Scientist: The target is a cupin type-2 domain-containing protein from the PVC group of bacteria: MKNKFLLIGLFAATSLFSEETWVHPHDDMKQYSMHGNFQKGLATKSMGAKEFEVWRASIAVGSKTPLHVHETEEVFIVLKGKIHAVVGDQEFDCIAPATLICPANIPHQLINIGDEPTDQILVLGVDSKIHNMNGDEMKLPWRE

The starting binder is a nanobody, numbered sequentially rather than by an antibody scheme: EVQLVESGGGLVQAGGSLRLSCVASGITGPFGPVAWYRQPPGNERDWVATIIYDLMKQADSVKGRFTVSRDNAKNTLYLQMNSLEPEDTATYYCWDNRLRIWGQGTLVTVSS

Where does it sit?

Colleague: Mostly on loops. The target's Val69, Pro107 and Met133 offer nonpolar surface, while its Glu71, Asp89 and Glu91 supply negative charge. The nanobody meets them with its CDR loops and some framework. All structures and binding outcomes here are computed, not measured.

Scientist: Is Y53F, in CDR2, a predicted downgrade from the starting sequence?

Colleague: Yes, a large one. Tyr53 rests against the target's Asn134, and the mutant has no reliable binding pose. Only a hydroxyl is removed, and it has no evident hydrogen bond to the target, so the contacts don't explain this.

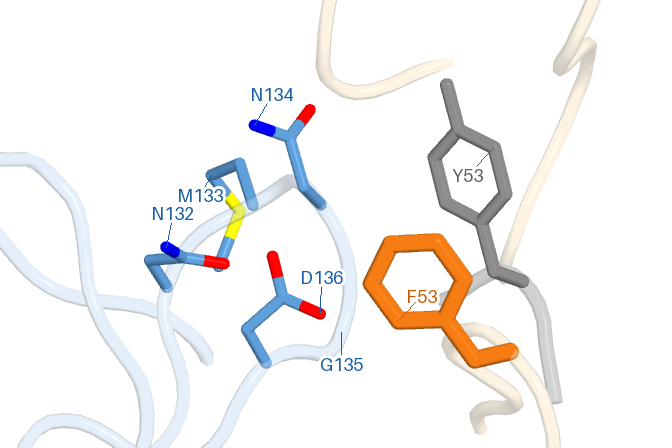
Y53F on the parent's pose near Asn134, with the old side chain gray, the new one orange and target residues blue. Throughout, dashed lines are the polar contacts of just the one model drawn; only those that persist from model to model count as bonds in the text.

Scientist: Is the L55F, Q58Y mutant, also in CDR2, predicted to bind tighter or looser?

Colleague: Much looser. Leu55 lies against the target's His131, while Gln58 has no consistent partner. With both made aromatic, no convincing complex emerges, and either mutation could be responsible.

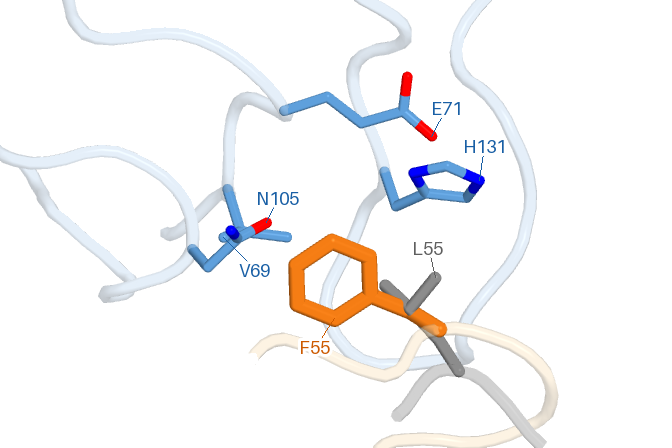
L55F on the parent's pose, near the target's Val69, Glu71, Asn105 and His131.

Scientist: Would I52L with L55H make the binder better?

Colleague: Probably not; it looks far worse, with no dependable pose. Ile52 in CDR2 touches the target's Val69 and Met133. Leucine branches differently and histidine is more polar than Leu55, so either might disturb the nonpolar fit.

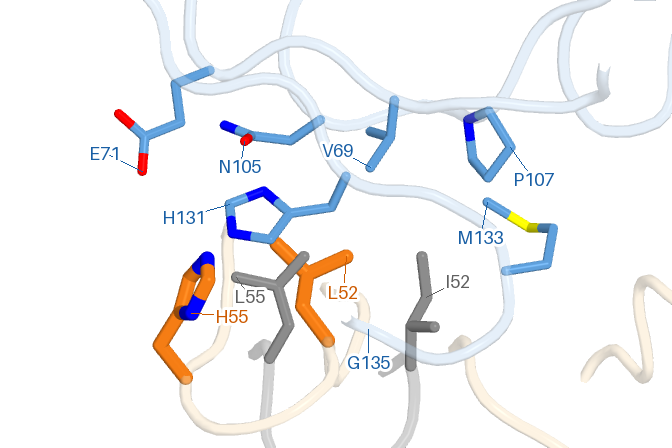
I52L and L55H on the parent's pose, near the target's Val69, His131 and Met133.

Scientist: How would you rate Y53W with R100H?

Colleague: Very harmful, most likely; the pose is uncertain. Arg100 in CDR3 forms a salt bridge with the target's Glu91 and hydrogen-bonds to its Gly88 backbone. Shorter, mostly neutral histidine would struggle to do both, though the bulky tryptophan may also matter.

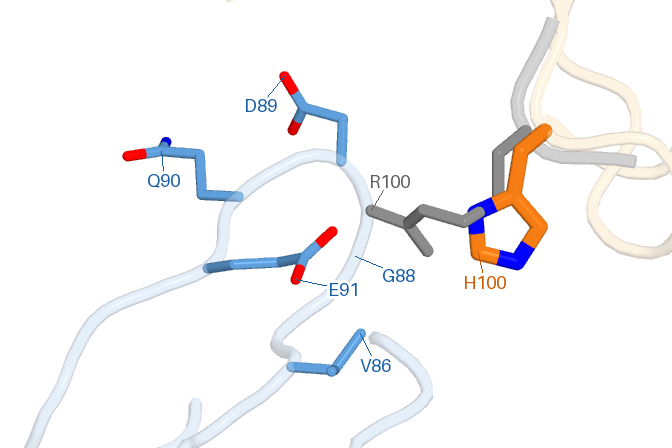
R100H on the parent's pose, near the target's Gly88 and Glu91.

Scientist: Should Y53H with L55I count as a downgrade?

Colleague: Yes, a steep predicted one. These mutations alter the side chains meeting the target's Asn134 and His131. No trustworthy pose remains to show what replaces those contacts, so the starting sequence stays the parent.

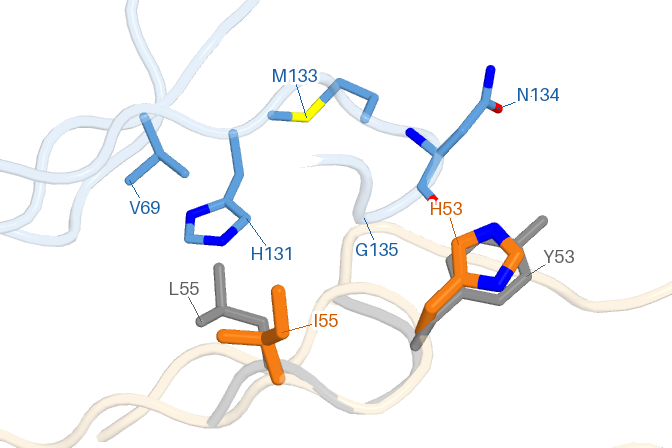
Y53H and L55I, near the target's His131 and Asn134.

Scientist: Tighter or looser with N97F, in CDR3?

Colleague: Much tighter, by prediction. Asn97 touches the target's Pro107; phenylalanine covers both Pro107 and Gly88, plausibly because a flat nonpolar ring suits proline and a residue with no side chain. The binder's Arg98 also gains hydrogen bonds to Met133's backbone and Asn134, though its Thr50 leaves Pro107. This becomes the parent sequence.

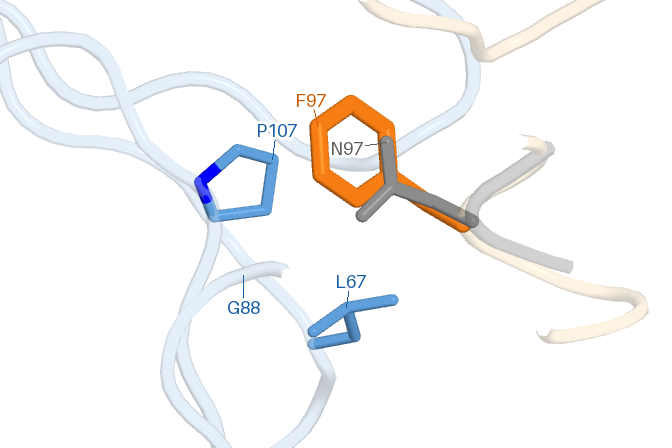
N97F, near the target's Leu67, Gly88 and Pro107.

Scientist: Would G32N, in CDR1, improve it?

Colleague: Probably not; it looks worse. Gly32 has no regular contact, and asparagine adds a hydrogen bond to the target's Met133 backbone. But the binder's Arg98 loses its bond to that backbone, Thr50 its bond to Asn105, and Trp95 its contact with Gly88. The new bond apparently costs more than it brings.

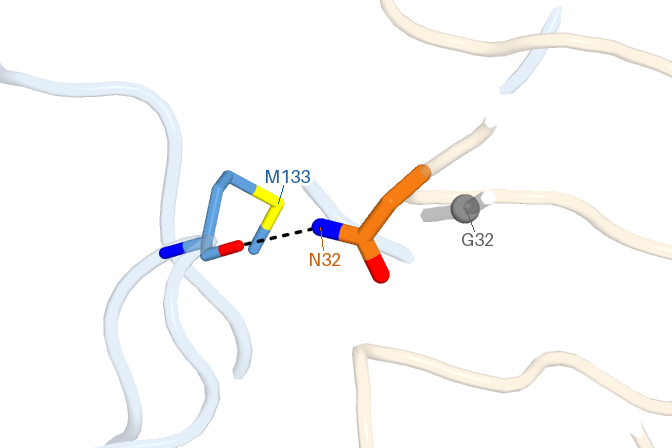
G32N, beside the target's Met133.

Scientist: Rate I52L with F97L.

Colleague: Severely harmful, most likely, leaving no credible pose. The mutations reshape the contact with the target's Val69 and Met133 and remove the ring over Gly88 and Pro107. Both mutants containing Leu52 fare badly, but neither isolates it.

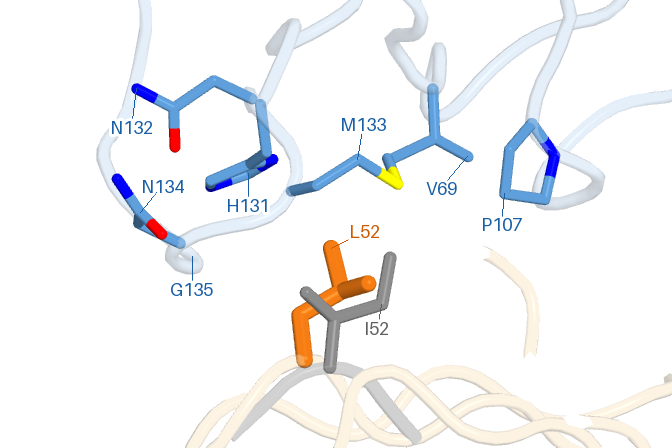
I52L, near the target's Val69, Pro107 and Met133.

Scientist: Is Y53G with L55Y a downgrade?

Colleague: No, a predicted upgrade. Gly53 only grazes the target's Asn134, but where Leu55 meets just His131, tyrosine also reaches Val69 and Glu71 and hydrogen-bonds to Asn105. A ring with a polar tip seems suited to this mixed surface. Both mutations enter the parent sequence.

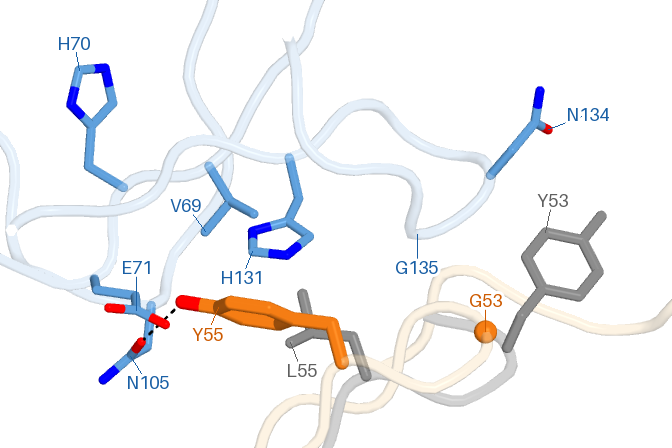
L55Y and Y53G, near the target's Val69, Glu71, Asn105, His131 and Asn134.

Scientist: Does P33N with Y55L bind tighter or looser?

Colleague: Looser, in the model. In CDR1, Asn33 keeps proline's contact with the target's Met133 and adds a hydrogen bond to its backbone. The binder's Ile52 gains Pro107 and Phe97 gains Met133. Yet Leu55 retains only His131, and losing tyrosine's wider reach may outweigh those gains.

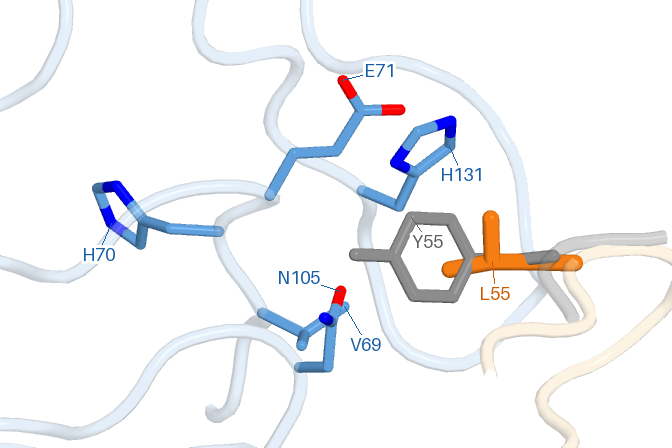
Y55L, near the target's Val69, Glu71, Asn105 and His131.

Scientist: Would Y55R with R100E help?

Colleague: Probably not; it looks much worse and finds no clear pose. Tyr55's ring is gone, and glutamate puts negative charge where Arg100 engages the target's Glu91 and the Gly88 and Asp89 backbone. Repulsion is plausible, but the two effects can't be separated.

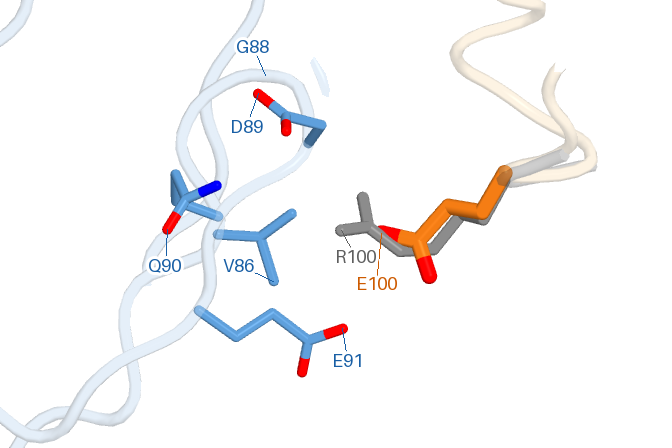
R100E on the parent's pose, near the target's Gly88, Asp89 and Glu91.

Scientist: Your rating for P33Q with F97I?

Colleague: Harmful, most likely. Gln33 still touches the target's Met133 and adds a hydrogen bond to its backbone. Ile97 keeps Pro107 and picks up Met133, but gives up Gly88, perhaps because a branched side chain can't cover it as the ring does.

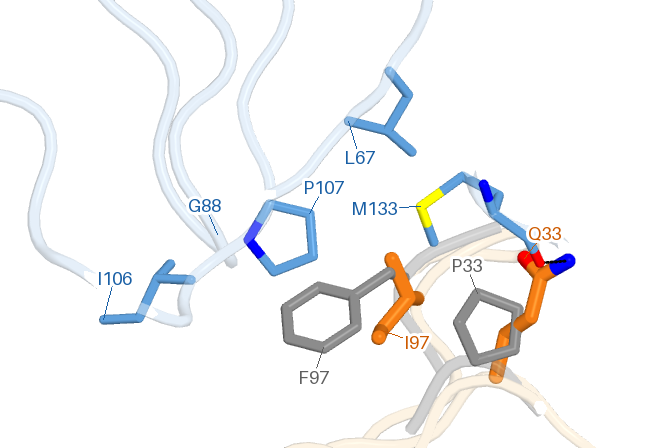
F97I and P33Q, near the target's Gly88, Pro107 and Met133.

Scientist: Is G53Y, on its own, a downgrade?

Colleague: No, essentially a lateral move in the predictions. Tyrosine regains contact with the target's Asn134, and the binder's Tyr37 hydrogen-bonds to Asp89, without clear benefit. The parent sequence keeps glycine. This suggests that Tyr55 supplies the gain from Y53G with L55Y.

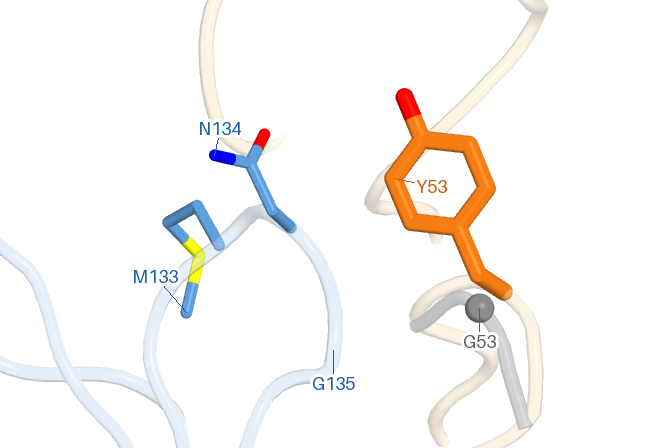
G53Y, near the target's Met133, Asn134 and Gly135.

Scientist: Tighter or looser for P33A with R98L?

Colleague: Predicted tighter. Ala33 only brushes the target's Met133. Arg98 in CDR3 has no lasting contact in this parent, whereas leucine settles against Met133. The binder's Phe97 also reaches Met133, and its Ile52 reaches Pro107. Nonpolar packing around methionine may explain the gain, though neither mutation is tested alone. Both carry forward.

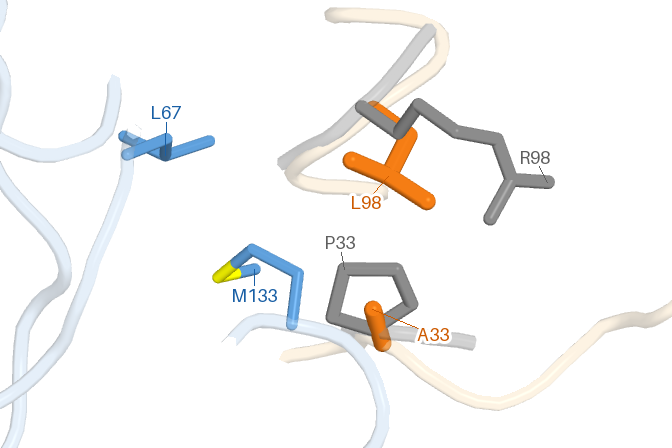
R98L and P33A, near the target's Leu67 and Met133.

Scientist: Would G53P with R100I make it better?

Colleague: Probably not; it looks far worse, without a well-defined pose. Gly53 skims the target's Asn134 and Gly135, and proline could constrain that CDR2 loop. Isoleucine can't supply Arg100's salt bridge to Glu91 or its hydrogen bonds to the target's backbone. Either could contribute.

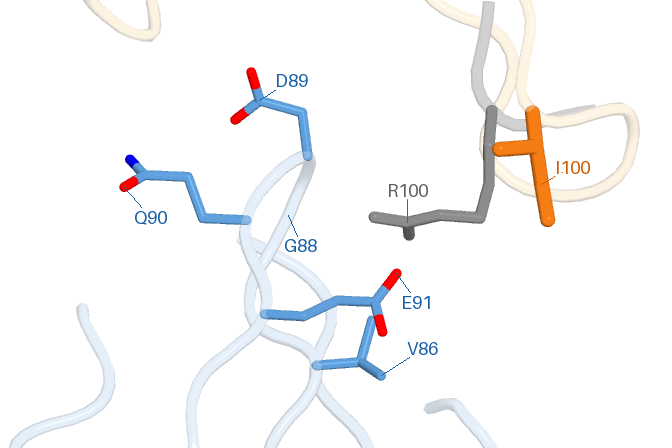
R100I on the parent's pose, near the target's Gly88, Asp89 and Glu91.

Scientist: Which design comes out best overall?

Colleague: The one carrying P33A, Y53G, L55Y, N97F and R98L. It is predicted to bind far better than the start, with a confidently modelled interface. Its sequence is: EVQLVESGGGLVQAGGSLRLSCVASGITGPFGAVAWYRQPPGNERDWVATIIGDYMKQADSVKGRFTVSRDNAKNTLYLQMNSLEPEDTATYYCWDFLLRIWGQGTLVTVSS

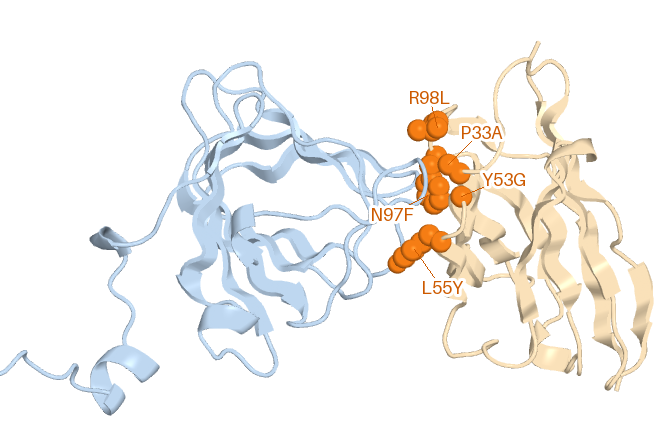
The final complex, with the target pale blue, the binder pale orange and side chains differing from the start as orange spheres.

Scientist: So what does this target want from a binder?

Colleague: The predictions favor phenylalanine at binder position 97, over the target's Gly88 and Pro107, with nonpolar Ile52 and Leu98 joining it around Met133. They favor tyrosine at 55, spanning Val69, Glu71 and His131 and hydrogen-bonding to Asn105. The binder's Lys57 and Arg100 provide positive partners for Glu71 and Glu91. Its Trp47, Thr50, Trp95 and Trp102, never varied here, support the interface around Asn105, Ile106, Gly88 and Asp89.

They discourage amide side chains at 32 or 33, whose new hydrogen bonds to Met133 come with no net gain. Replacing Ile52 or Arg100 looks risky, although those changes only appear paired with others. Position 53 accepts glycine or tyrosine alongside Tyr55, but it isn't freely changeable: with Leu55 present, even phenylalanine is predicted to do badly there.